Q: The target is an F-box domain-containing protein from Gigasporaceae: MIFQSKSRQKQRRSYFQSLAPETFLQICTYLSPIDLLSLSKVCKQFYNDLSIVESSTTIQKIWQQSRLKFMPYRILGPPKGMNERNYIRLLIEEKCLFCGKKSRTSKTYWDIGVRACLSCFKKRTTTGYQLFCSDPTACKILRFIPYTKAKNGTKTYWKFLIKSKINEYNSLFENDRFEWFCQQSKQVESIECELASRWHEDYINKLK

The starting minibinder is: MEEYYRRASELYSAMKKAKDKEERQRLFNEMHQLFLEELAKLLEEGASEEEIELLRAGYDVLRDDFNFDDDDDDD

Structure prediction before any mutation:
Amino acid sequence: MIFQSKSRQKQRRSYFQSLAPETFLQICTYLSPIDLLSLSKVCKQFYNDLSIVESSTTIQKIWQQSRLKFMPYRILGPPKGMNERNYIRLLIEEKCLFCGKKSRTSKTYWDIGVRACLSCFKKRTTTGYQLFCSDPTACKILRFIPYTKAKNGTKTYWKFLIKSKINEYNSLFENDRFEWFCQQSKQVESIECELASRWHEDYINKLK
Amino acid sequence: MEEYYRRASELYSAMKKAKDKEERQRLFNEMHQLFLEELAKLLEEGASEEEIELLRAGYDVLRDDFNFDDDDDDD
Repeated sequence: MIFQSKSRQKQRRSYFQSLAPETFLQICTYLSPIDLLSLSKVCKQFYNDLSIVESSTTIQKIWQQSRLKFMPYRILGPPKGMNERNYIRLLIEEKCLFCGKKSRTSKTYWDIGVRACLSCFKKRTTTGYQLFCSDPTACKILRFIPYTKAKNGTKTYWKFLIKSKINEYNSLFENDRFEWFCQQSKQVESIECELASRWHEDYINKLK
Repeated sequence: MEEYYRRASELYSAMKKAKDKEERQRLFNEMHQLFLEELAKLLEEGASEEEIELLRAGYDVLRDDFNFDDDDDDD
């Protein structure tokens, strides 16, 4: 009589958790962005290994090379302040940052580096006219804020960027404001060029 | 300046409701004239550079939604 063995059931632990670190990293160099994201969800060890992009040149290169190899129309690197892993997530994952739902209206808004559905976008943005009506004193900083054009061509602005820029302006001593305007003016051309490039790359990627 | 903001907002709203391009252009010209009149008043009153910049910034925001390019003169 007896008696089944439970030890056979327990022998199905993840093979990859027992790999030498250099072998694990070598395997990762062959994986697509989707595969890397999936691997990072297997256990806490792999998540930690793949998520320390800022502190490891090797991990940063793994994510970057995976993007370049498997997403050949995504040549632009991450925006300033975004690591390679989070950039790949932004490019691949389809959920709205704000509501968490997948939506056919969802798109990447490069001005703040998020994916958002149309409903959440409309709730969190305003137009120049709406700002003029509610707080005309804020109009003086609007030219330094990146915008998204709606289908009808109207420039739309993220409300929190407006608030942030107003707070920045109001924190200045009066004699510093002229230099601040000069700096903002120099930055806006560079920002507009970067955003234009990212929207263009989205368009090209959509065609292919 | 409160009266200017009210009048400018009304003109902009009317431009958005206008049925044809000629009416929209007429309303824009009216809004531009309103801005020039307010600017003249501020200059006569000896307004500060800050007040003048505020007026200009507000006008620029409203103008931004209207097509002003010279190479778009097809009407």

A: All structures and binding outcomes here come from computation, not measurement.

Q: In the first round, is Y5H predicted to improve on the starting binder?

A: No, it's on par. In binder helix 1, histidine lies against the target's F132 and P136 as tyrosine does, so either ring seems to serve. The binder's D64 loses its salt bridge to target K155. The parent sequence, meaning the best so far, stays unchanged.

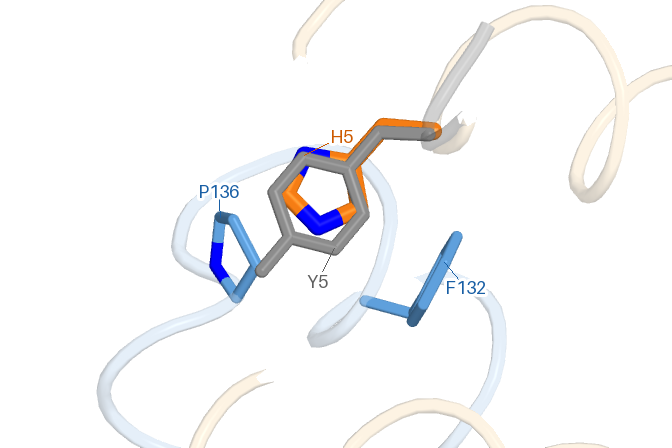
Y5H beside target F132 and P136, with the old side chain gray, the new one orange and target residues blue. Here and below, any dashes link polar atoms that lie close in one sampled model; the description keeps to bonds found in a majority of the models.

Q: Would V61T with F68S, both in helix 3, be a gain or a loss?

A: Neither, as modelled. Threonine keeps valine's packing on target G128 and C139 but loses L142. F68 has no steady contact, while serine grazes target G153, T154 and K155. The binder's D69 and D72 gain hydrogen bonds to T154 and the G153 backbone, respectively, without net benefit. Neither substitution is kept.

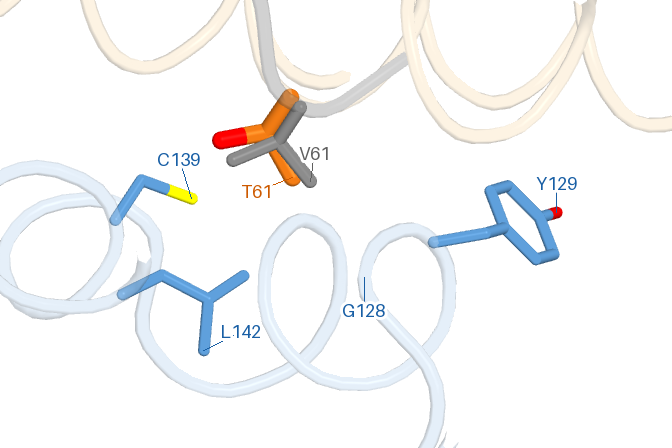
V61T with target G128, Y129, C139 and L142.

Q: My colleague expects L54S, L62V and D65T together to weaken binding. Do the predictions agree?

A: They do. In the parent's helix 3, L54 packs against target T137, L62 meets Y129 and F132, and D65 brushes T154 and K155. The variant has no reliable placement. Shrinking both leucines may remove useful hydrophobic surface, but no single substitution can be blamed.

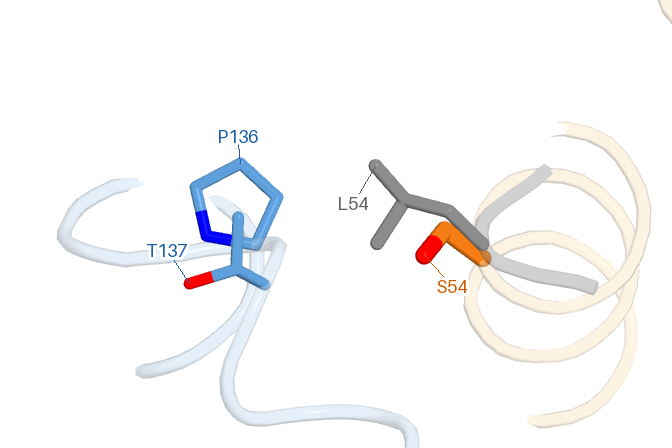
L54S near target P136 and T137, with the variant laid onto the parent's pose.

Q: What is the predicted effect of D74N?

A: None. D74 sits in the binder's acidic tail without a lasting target contact, so its charge may matter little. The variant's pose is uncertain, however, which leaves some doubt. The parent stays.

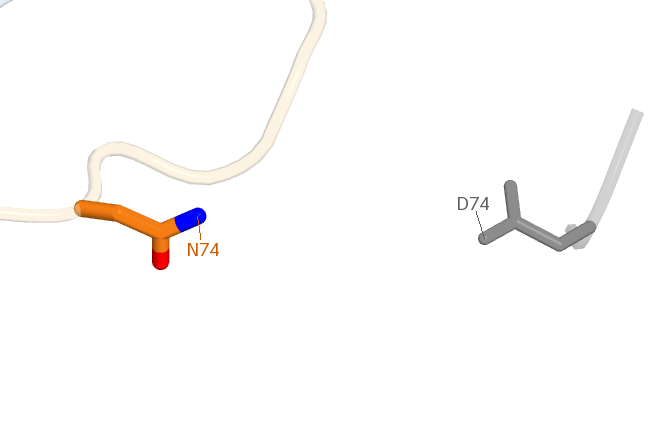
D74N laid onto the parent's pose, with no target residue close enough to draw.

Q: Is L62M with D65L an improvement?

A: No, it's a predicted step backward, with no dependable pose. Methionine puts a flexible chain where leucine meets target Y129 and F132, and L65 puts a hydrophobic group where aspartate skims polar T154 and K155. Either could be responsible.

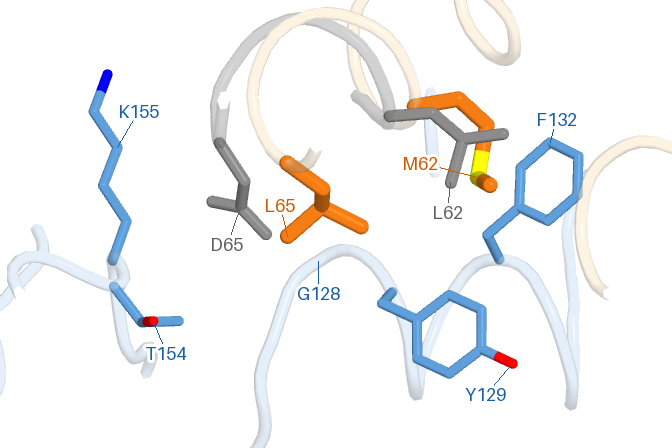
L62M and D65L laid onto the parent's pose, near target Y129, F132, T154 and K155.

Q: Would combining Y5E, A57L and L62V be a gain or a loss?

A: Neither is predicted, though the binder shifts. E5 gives up tyrosine's packing on target F132 and P136 and only grazes Y129. In helix 3, L57 meets F132 and C139 where alanine meets C139 and K140, and V62 retains only Y129. The binder's Y12 gains a hydrogen bond to target T127, and its K16 a backbone hydrogen bond to N152. Gains and losses appear to cancel, and the parent stays.

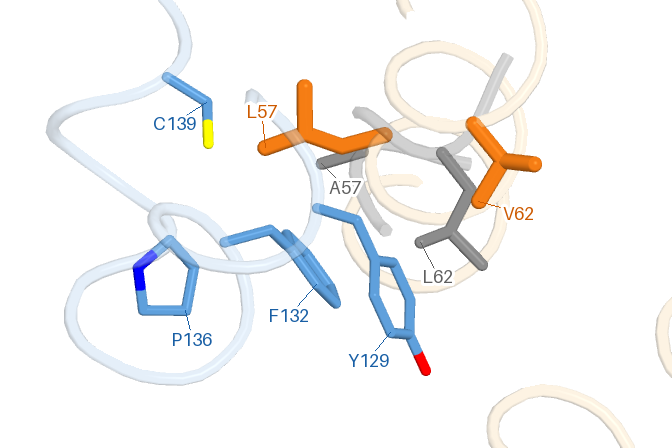
A57L and L62V near target Y129, F132, P136 and C139, with the old binder laid onto the new pose.

Q: My colleague thinks Y5V with A57L binds more poorly than the parent. Is that so?

A: By prediction, yes, and its placement is unclear. Valine removes the ring lying on target F132 and P136, while leucine adds bulk beside C139 and K140. The previous round accommodates L57 in a shifted pose, so its effect may depend on the accompanying substitutions.

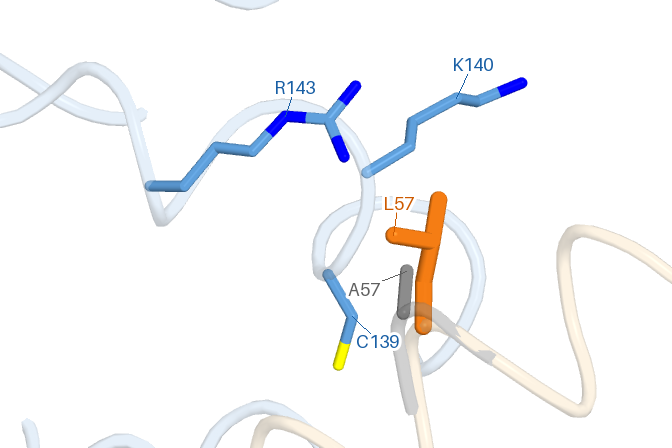
A57L with target C139, K140 and R143.

Q: What about E50F?

A: Decline, computationally. E50 in helix 3 sits near the target's similarly charged E174, so replacing it might seem helpful, yet the variant finds no convincing pose. A large aromatic may suit this charged patch poorly, though the contacts don't settle the cause.

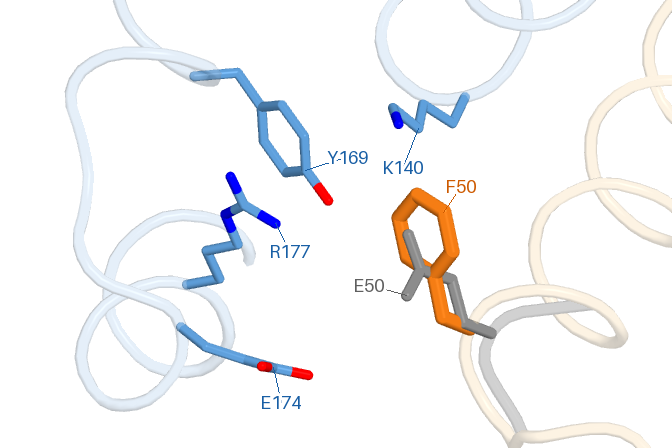
E50F with target K140, Y169, E174 and R177.

Q: Does V61I improve on the parent?

A: No, the prediction is a step backward, without a trustworthy pose. Valine fits against target G128, C139 and L142. Since similarly sized threonine is tolerated in round two, isoleucine's extra carbon may crowd the site.

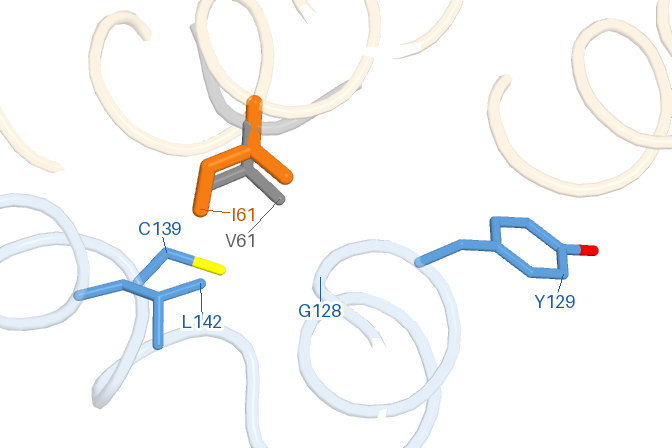
V61I with target G128, Y129, C139 and L142.

Q: Would S9T with G58M be a gain or a loss?

A: A predicted gain. Glycine in helix 3 scarcely reaches target F132 and C139, whereas methionine packs against both and P136, plausibly filling a hydrophobic gap. Position 9 in helix 1 makes only glancing contact before and after. The binder's Y5 adds packing and a backbone hydrogen bond with target C133, while its A8 leaves F132. Methionine is the likelier contributor, but it isn't tested alone. Both enter the parent sequence.

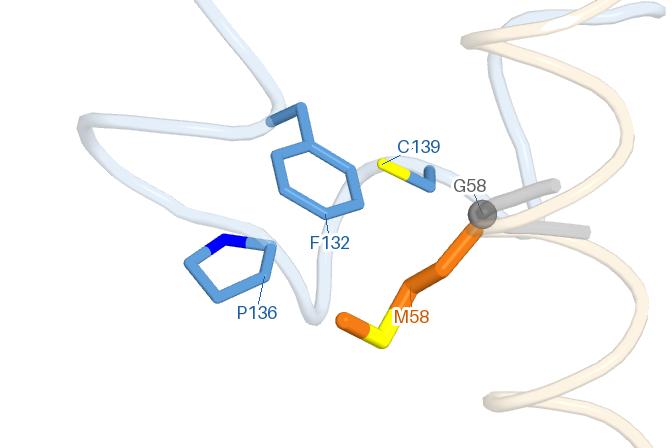
G58M with target F132, P136 and C139.

Q: My colleague suspects F68S alone weakens binding to the target. Your opinion?

A: No, it is predicted to bind more strongly, and it is kept. Serine packs against and hydrogen-bonds to target T154, where phenylalanine has no stable contact, so a small polar group seems to suit this edge. The pose shifts too: binder Y5 hydrogen-bonds to the F132 backbone, K16 reaches Y129, and V61 leaves L142. Round two, with V61T and the earlier parent, shows no such benefit, so context appears to matter.

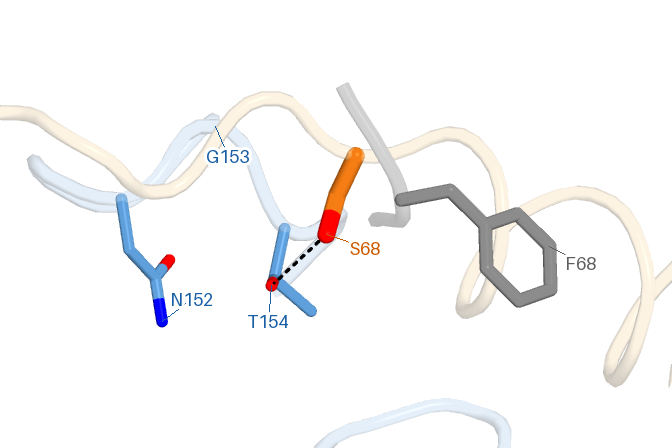
F68S near target N152, G153 and T154, with the old binder laid onto the new pose.

Q: Give a verdict on the modelled effect of D64S.

A: Decline. Serine in helix 3 still touches target K155 but cannot form aspartate's salt bridge. The binder's Y5 also loses its F132 hydrogen bond and P136 packing, and its K16 leaves Y129. The charge pair may help seat the whole binder, so D64 stays.

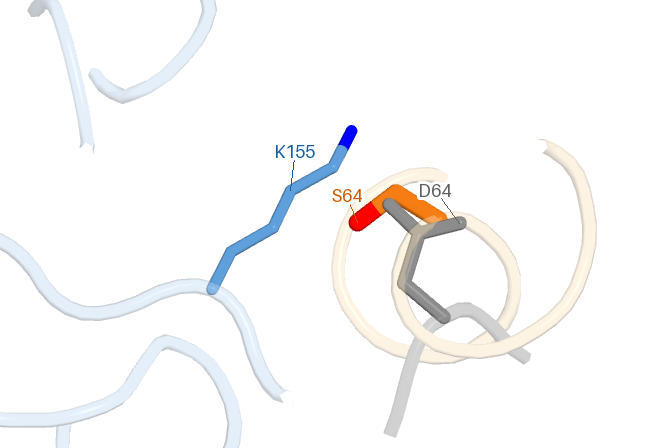
D64S with target K155.

Q: Are Y5H, S13T and E30Q together an improvement?

A: Yes, a predicted improvement, and all are carried forward. T13 in helix 1 hydrogen-bonds to target Y129, where serine has no consistent contact. H5 keeps tyrosine's F132 backbone bond and packing on F132 and P136, but trades the C133 hydrogen bond for packing. Position 30 in helix 2 makes no steady contact either way, and binder S68 loses its T154 bond. Y5H alone is neutral earlier, which points toward T13 without proving it.

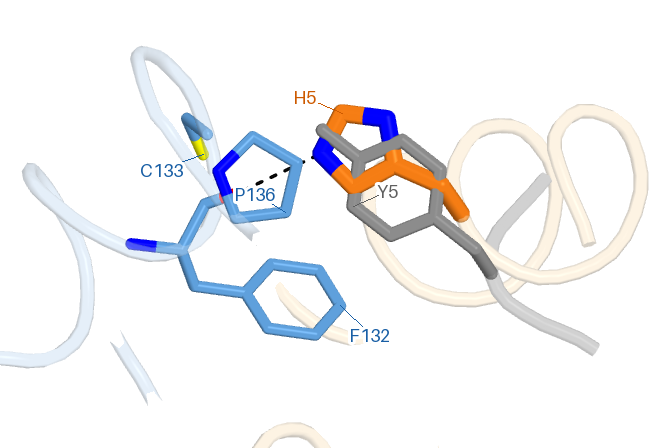
Y5H with target F132, C133 and P136.

Q: Would L62I be a gain or a loss?

A: A gain, as computed, and it joins the parent. Both side chains pack on target F132, but binder Y12 now also meets F132, and T13 and K16 pack on Y129. Binder H5 leaves C133 and V61 leaves L142. Isoleucine's different branching may let helix 1 settle against the target's aromatic rings.

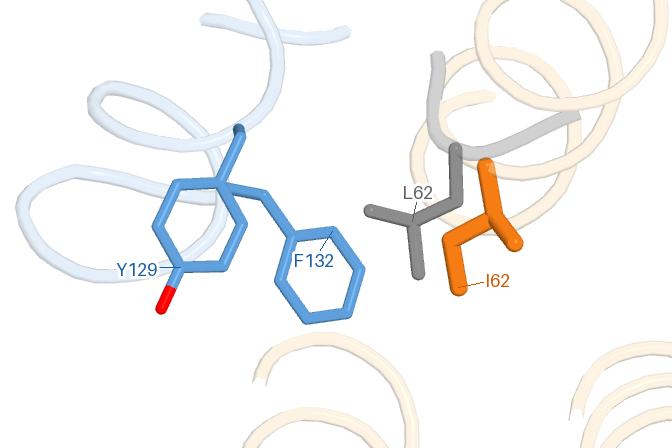
L62I with target Y129 and F132.

Q: My colleague thinks V61T on this parent binds more poorly. Is that true?

A: No, predicted binding is comparable. Threonine packs against target G128 and C139 just as valine does, suggesting that size matters more here than polarity. V61 stays.

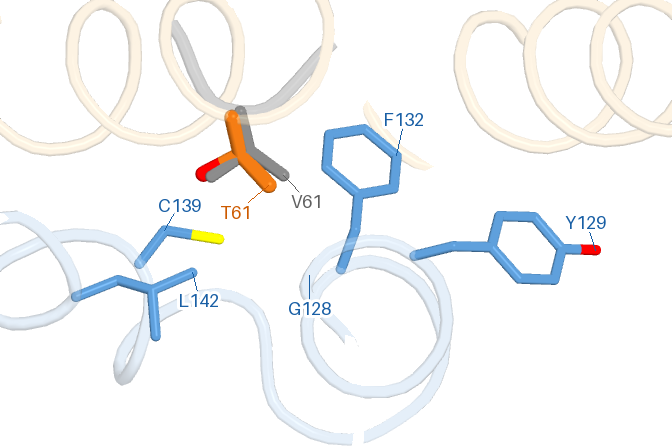
V61T with target G128, Y129, F132, C139 and L142.

Q: Which design comes out best?

A: The one carrying Y5H, S9T, S13T, E30Q, G58M, L62I and F68S. It has a confidently modelled interface and is predicted to bind far better than the start: MEEYHRRATELYTAMKKAKDKEERQRLFNQMHQLFLEELAKLLEEGASEEEIELLRAMYDVIRDDFNSDDDDDDD

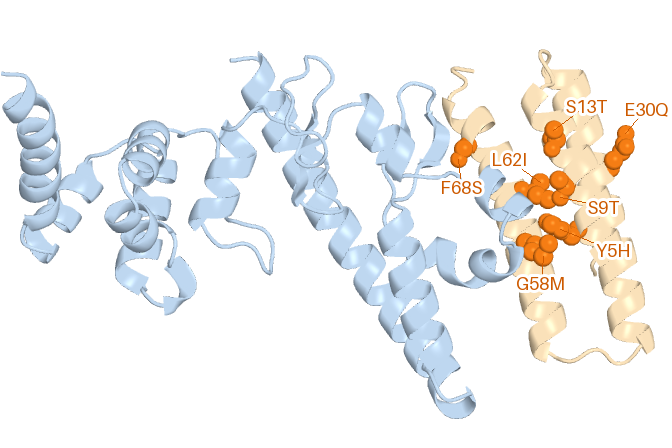
The final complex, with the target pale blue, the binder pale orange and side chains differing from the start as orange spheres.

Q: What does this target want from a binder?

A: The predictions favor covering its Y129, F132, P136 and C139 with helices 1 and 3. In helix 1, that means a ring at position 5, A8 and Y12 against F132, threonine at 13 hydrogen-bonding to Y129, and K16 alongside. In helix 3, they favor hydrophobic L54, small A57, methionine at 58, a valine-sized residue at 61 and isoleucine at 62. At the polar edge, they favor aspartate at 64 for target K155, and serine over phenylalanine at 68.

They disfavor isoleucine at 61, phenylalanine at 50 and serine at 64. Serine at 54, valine at 5, methionine at 62 and replacements for D65 also warrant caution, though these fare poorly only as parts of combinations and are never tested alone.